# Tuning a nanobody against ribosomal protein uS4c

The target was the S4 RNA-binding domain of small ribosomal subunit protein uS4c from Euglena gracilis.

Target sequence: MRLDNIVHRIGFAPTIMAAKQLINHGHICVDDKVINIPSFICQPKSIIKPKKSTVSENVIQKNIESKEL

Starting nanobody (numbered sequentially, not by an antibody scheme): EVQLVESGGGLVQPGGSLRLSCAASGFDMSKALLSWVRQAPGKGLEWVATIGSSGHEIDYVDSVKGRFTISRDNAKKSLYLQMNSLRAEDTAVYYCAAFILISPDSGYIIYYRGQGTLVTVSS

This is the structural model for those sequences.
Amino acid sequence: MRLDNIVHRIGFAPTIMAAKQLINHGHICVDDKVINIPSFICQPKSIIKPKKSTVSENVIQKNIESKEL
Amino acid sequence: EVQLVESGGGLVQPGGSLRLSCAASGFDMSKALLSWVRQAPGKGLEWVATIGSSGHEIDYVDSVKGRFTISRDNAKKSLYLQMNSLRAEDTAVYYCAAFILISPDSGYIIYYRGQGTLVTVSS
């Protein structure tokens, strides 16, 4: 499953293009590593989370608040 | 232990119908976004449909809109895909996928996928 698709579908970004931007700018971690390649293939049991920074967490939290999970 | 077990696949003629089921266990259904994804022979995974934890946020890939219906029953820990007006291009292994929220405050999501069920649409 491509990371950009996951980020979009779980509500971290409102569109696929916004998801690619979040990833390119280093706002997304997979298994505690910053992944900045939108086409990154996530394996089952991967943990996807915002980078632990105020900027990354604020951007993603605003997107989640505008979308019900 | 998280488990996702798909069933209901089989051989069907074009224009036919199938209903897929996914039995889920080992997690709180109310904290999971559920999806159907599929893999056609020799191709990558394609997202098909997604349903939010409350059952209200539903979305489909354009190629299945009007033909497929995703649903869930949290009490029965089940996800469903009703597939109508099936076409040869719908032939694929269909997987149940779960995106489980571990901590609402931290935004941690774990991705799980089942083993799949084969759907073959052929004359």

Every structure and outcome here was predicted by computer, and none was confirmed by experiment.

## Y111->Q

With Y111->Q, predicted binding went down sharply. This CDR3 tyrosine had rested against the target's M1, C42, Q43 and P44, while its backbone hydrogen-bonded to those of K45 and S46. The mutant could not be placed reliably on the target. Glutamine offers the same backbone, so the missing ring was the likely problem. The parent sequence, meaning the best design so far, stayed unchanged.

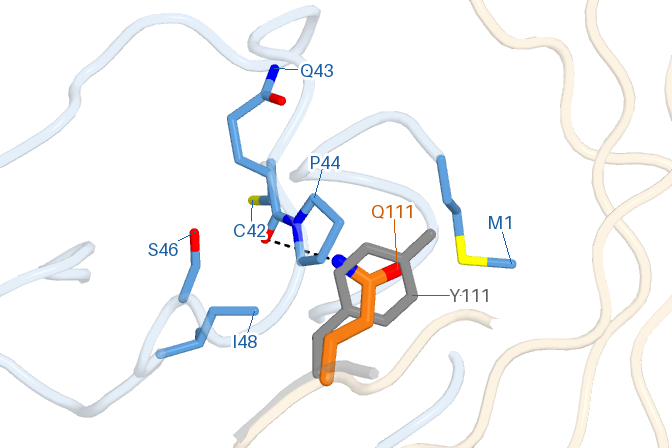
Y111->Q, with the old side chain in gray, the new one in orange, and target M1, C42, Q43, P44, S46 and I48 in blue. Each close-up shows one of several predicted models, with close polar atoms joined by dashes; some don't hold up in repeat predictions, and the text doesn't count them.

## D59->F

Carrying D59->F, the nanobody was predicted to bind about as well as the parent sequence. In CDR2, D59 had formed a salt bridge with target R9. Phenylalanine leaned against that arginine instead, and the binder's W47 picked up contacts with target N5 and I6. The new packing may have offset the lost charge pair. The swap was not kept.

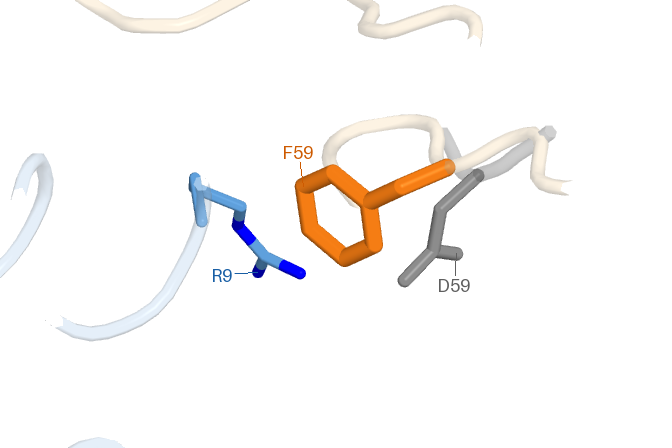
D59->F beside target R9.

## I109->T and Y111->H

What I109->T and Y111->H did together was greatly reduce predicted binding. In CDR3, I109 had nestled against target I10 and F12 and paired its backbone with I48, while Y111 covered the patch around target M1 and P44. No dependable binding arrangement emerged. Both replacements are smaller and more polar, so either could have contributed, and both were dropped.

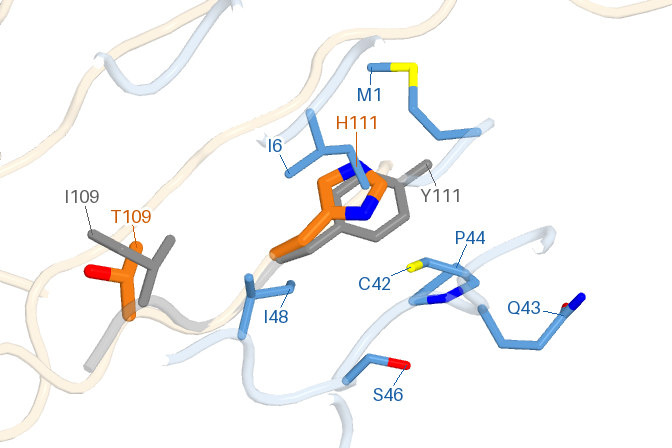
I109->T and Y111->H laid onto the parent's pose, with target M1, I6, C42, Q43, P44, S46 and I48.

## L101->V and Y111->G

Modelled binding fell steeply with L101->V and Y111->G. Valine shortened a CDR3 side chain that had touched target L69, and glycine removed the side chain at 111 entirely. The mutant's position on the target became uncertain. Losing tyrosine was a plausible cause, given Y111->Q, but valine's share could not be separated. Neither swap was retained.

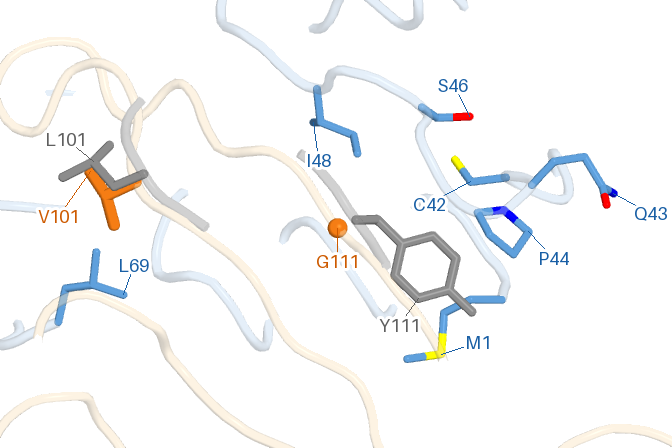
L101->V and Y111->G laid onto the parent's pose, with target M1, C42, Q43, P44, S46, I48 and L69.

## D28->T

With D28->T, the nanobody was expected to bind much like the parent sequence. Neither residue at this CDR1 position made lasting contact with the target. Elsewhere, binder E57 no longer sat close to the similarly charged target E68, but that brought no evident benefit. D28 stayed.

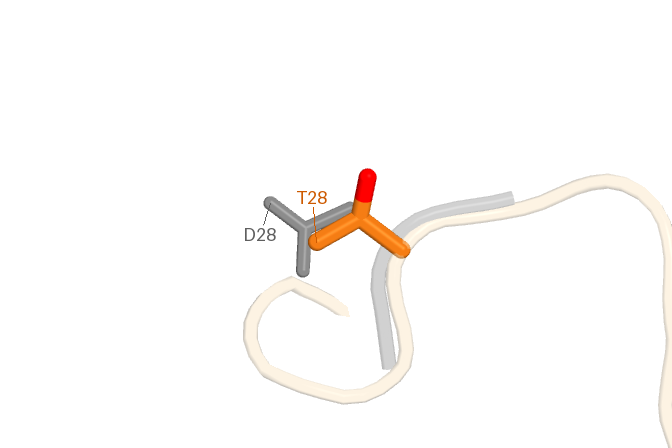
D28->T, with no target residue near enough to draw.

## I109->W

What I109->W did, basically, was cut predicted binding severely. Isoleucine had fitted against target I10 and F12, whereas the tryptophan mutant found no convincing placement. Tryptophan is also hydrophobic, so shape was the likelier issue: its broad rings may not fit where the two backbones draw together at target I48. The swap was discarded.

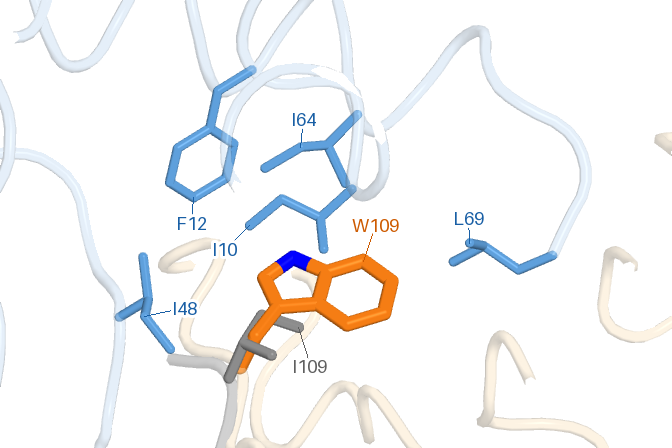
I109->W among target I10, F12, I48, I64 and L69.

## G107->N and Y112->F

With G107->N and Y112->F, both in CDR3, predicted binding went up by a large margin. G107 had only grazed target F12, I48, K49 and P50. Asparagine settled against F12, P50 and I64 and hydrogen-bonded to target Q61, as its amide is well suited to do.

Binder position 112 lay against target K45 with or without its hydroxyl. The new contacts pointed toward asparagine, although this mutant alone could not divide the credit. Both swaps entered the parent sequence.

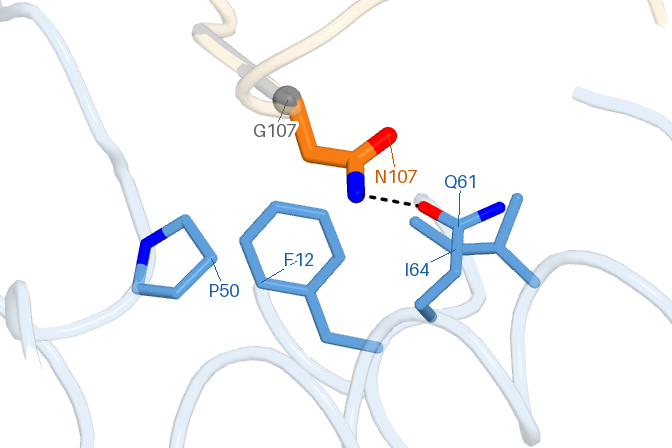
G107->N with target F12, P50, Q61 and I64.

## Y108->S

Carrying Y108->S, the nanobody was predicted to be a stronger binder than the parent sequence. The CDR3 tyrosine had lain across target I47 and K49 and hydrogen-bonded to K49. Serine only skimmed that strand, but the binder's I102 now reached target I47. Removing the ring may have let the loop settle more comfortably, a reminder that a residue can make contacts without helping. S108 was carried forward.

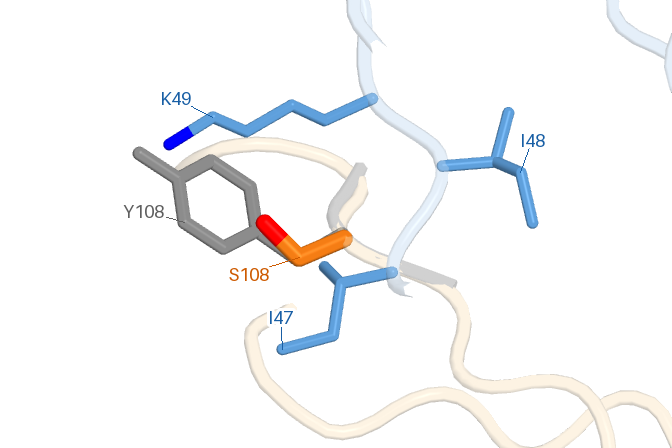
Y108->S alongside target I47, I48 and K49.

## T50->I and F112->Y

Together, T50->I and F112->Y left computed binding about as it was. In CDR2, isoleucine turned a glancing contact with target R9 into closer packing, while the restored tyrosine still met target K45. Meanwhile, binder L33 and S53 lost contacts with target L69, and binder W47 lost its contact with target M1. Gains and losses may have cancelled, and neither swap was adopted.

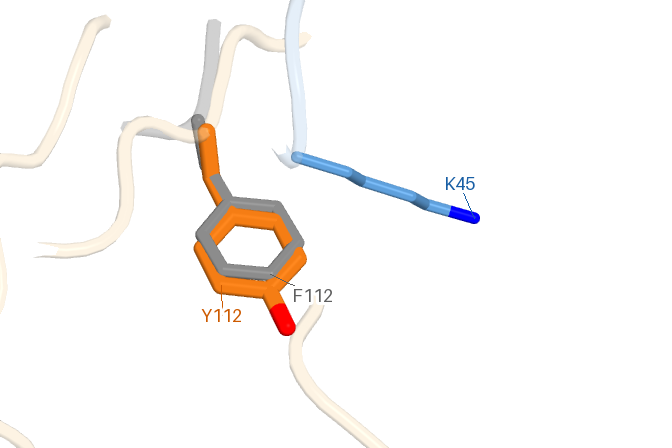
F112->Y next to target K45.

## D105->H

Predicted binding stayed put with D105->H. Although it sat in CDR3, this position did not consistently touch the target with either side chain, which probably explains why removing its negative charge mattered so little. The parent sequence kept D105.

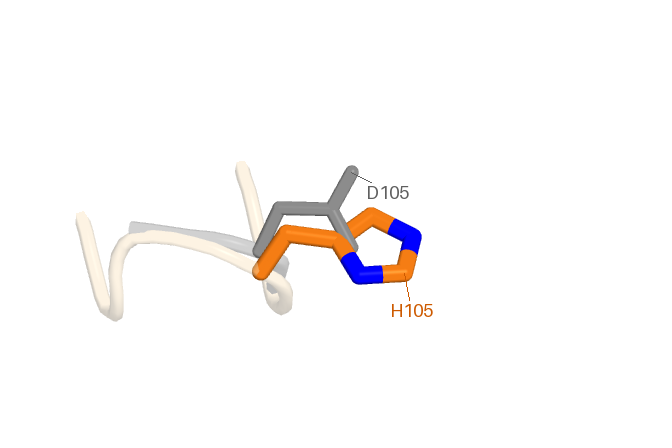
D105->H, with no target residue within drawing range.

## G52->S

The mutant carrying G52->S was modelled as a stronger binder than the parent sequence. This CDR2 glycine had lacked a stable partner, whereas serine touched target E68 and hydrogen-bonded to it. A small hydroxyl is a good donor for a carboxylate, and the gain apparently outweighed a lost contact between binder L101 and target L69. S52 joined the parent sequence.

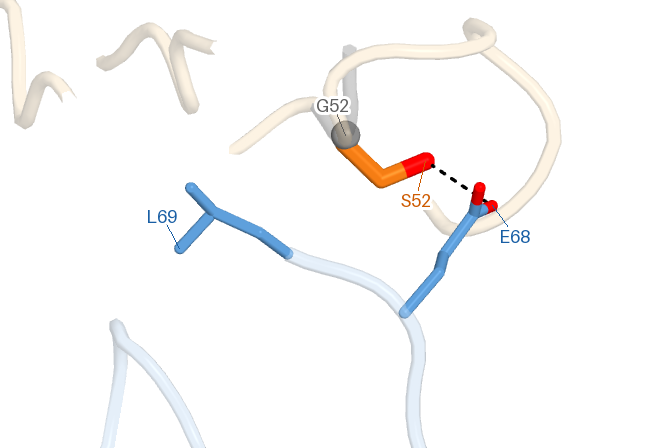
G52->S near target E68 and L69.

## F99->G and Y111->L

What F99->G and Y111->L did was reduce predicted binding drastically. In CDR3, F99 had covered target M1, I6 and I10, sharing M1 with binder Y111. Without these rings, no trustworthy complex was predicted. Lost hydrophobic packing was the likely reason, but the pair could not show whether leucine alone would have been tolerated. Both swaps were dropped.

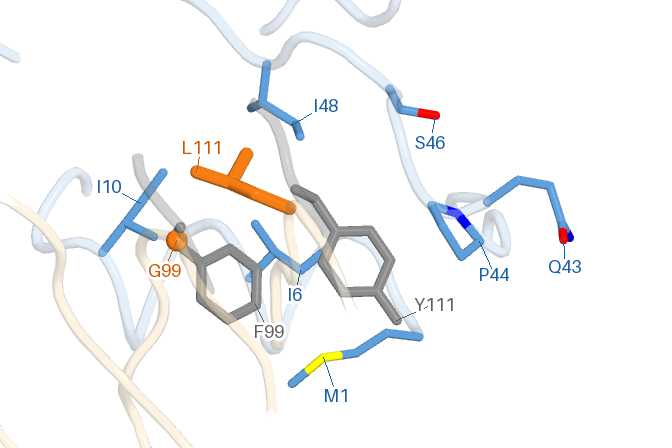
F99->G and Y111->L laid onto the parent's pose, with target M1, I6, I10, Q43, P44, S46 and I48.

## S108->A

With S108->A, expected binding held about steady. Alanine sat more snugly against target K49 than serine had, while binder I109 lost its contact with target F12. The serine hydroxyl therefore seemed dispensable, suggesting that the earlier gain at 108 came from shedding bulk. S108 remained.

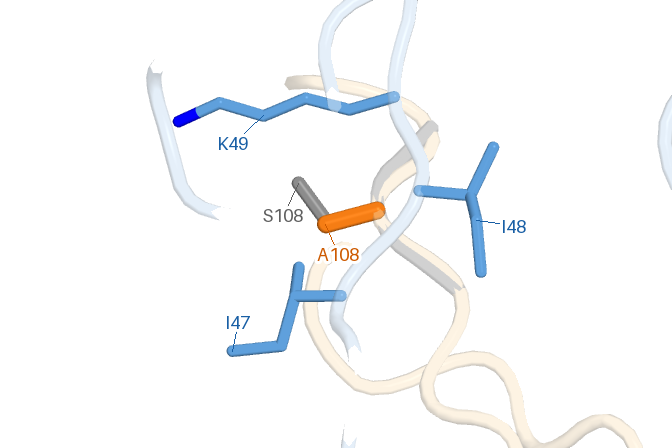
S108->A beside target I47, I48 and K49.

## N107->G

Carrying N107->G, the nanobody was predicted to be a weaker binder than the parent sequence. Glycine gave up the hydrogen bond to target Q61 and the close fit against F12, P50 and I64, leaving only faint contacts. Because binder F112 was still present, this reversal showed that asparagine made a contribution of its own. N107 stayed.

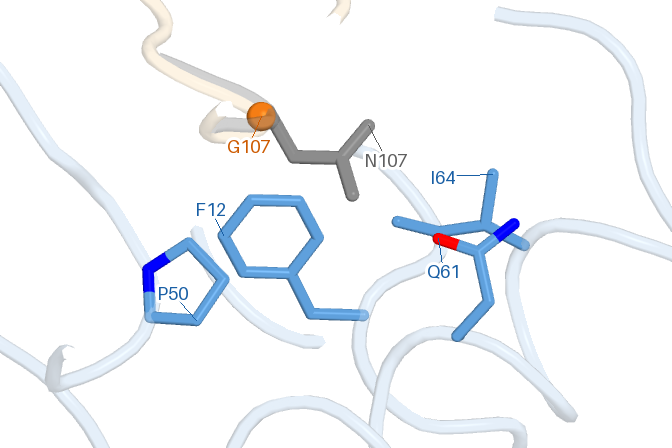
N107->G with target F12, P50, Q61 and I64.

## H56->N

H56->N basically left modelled binding where it was. Histidine and asparagine each just brushed target E68, so this CDR2 position seemed too peripheral for the exchange to matter. The swap was not kept.

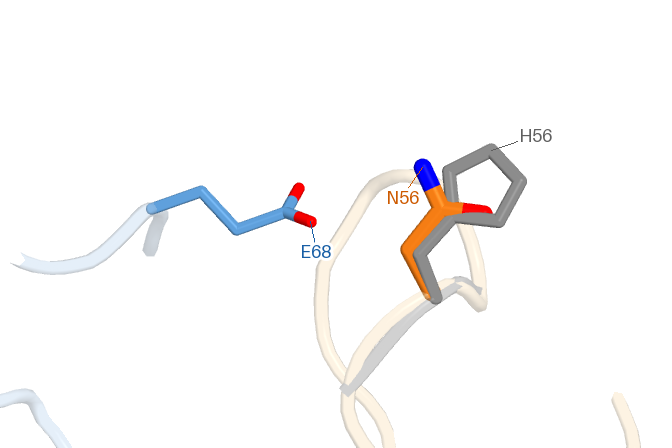
H56->N near target E68.

## I109->T

With I109->T alone, predicted binding went down a long way. In the parent sequence, I109 by now touched target L69 as well as I10 and F12. Threonine preserved the I10 contact and the backbone hydrogen bond to target I48, but lost F12 and L69.

Threonine branches like isoleucine but is shorter and polar. Taken with the tryptophan result, this suggested that the site needs both hydrophobicity and a particular size. I109 was retained.

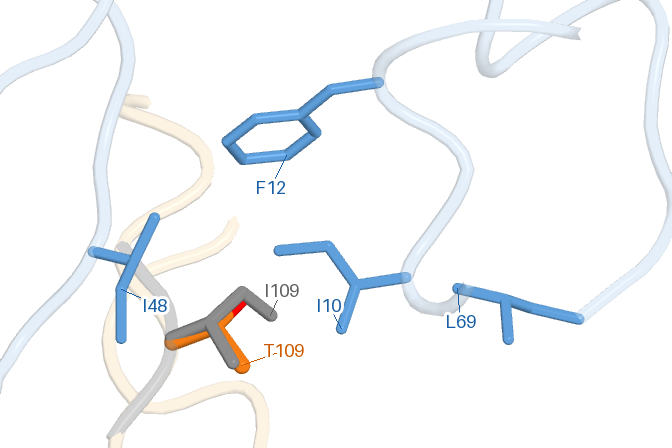
I109->T among target I10, F12, I48 and L69.

## K31->M

Carrying K31->M, the nanobody was expected to bind no differently from the parent sequence. Both side chains at this CDR1 position made only marginal contact with target L69, so the more hydrophobic methionine apparently had little to gain. K31 stayed.

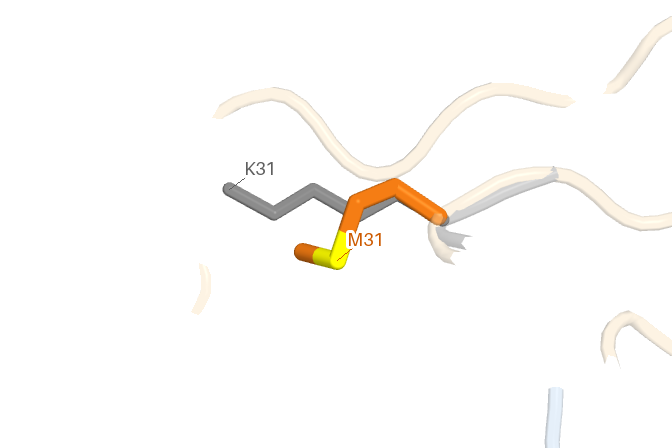
K31->M, with no target residue close enough to show.

## The final design: G52->S, G107->N, Y108->S and Y112->F

The best design carried these four swaps. Its complex was modelled with confidence, and its predicted binding was far better than that of the starting nanobody.

Final sequence: EVQLVESGGGLVQPGGSLRLSCAASGFDMSKALLSWVRQAPGKGLEWVATISSSGHEIDYVDSVKGRFTISRDNAKKSLYLQMNSLRAEDTAVYYCAAFILISPDSNSIIYFRGQGTLVTVSS

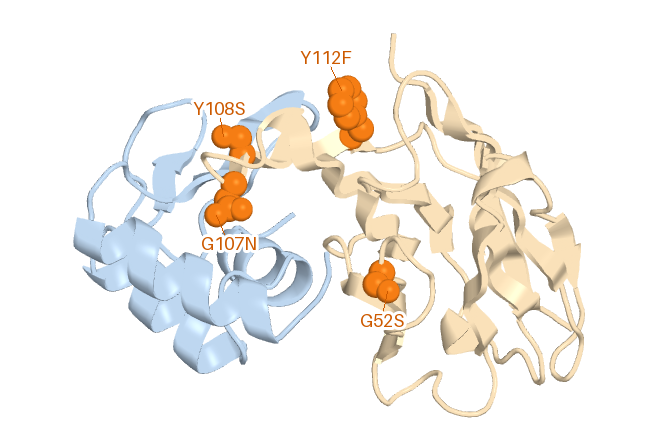
The whole final complex, with the target in pale blue, the binder in pale orange and the side chains that differ from the start as orange spheres.

## What this target wants

The predictions favor a CDR3 that pairs its backbone with the target strand at K45, S46 and I48 and supports that pairing with well-fitted side chains. At binder position 109 they favor isoleucine, facing target I10, F12 and L69. At 111 they favor tyrosine, over target M1 and C42 through P44. Binder F99 probably helps by covering target M1, I6 and I10, though it was never changed alone.

Around that core, the predictions favor compact polar residues with a partner in reach: binder N107 for target Q61, and binder S52 for target E68. Position 108 did better small, as serine or alanine. Either phenylalanine or tyrosine at 112 met target K45, with no clear preference established, and target R9 accepted aspartate or phenylalanine at binder position 59.

The swaps tried at binder positions 28, 31, 56 and 105 made little difference. The changes to avoid, going by the predictions, are a polar or oversized residue at 109, removing the side chain at 107, putting tyrosine back at 108, and giving up the tyrosine at 111.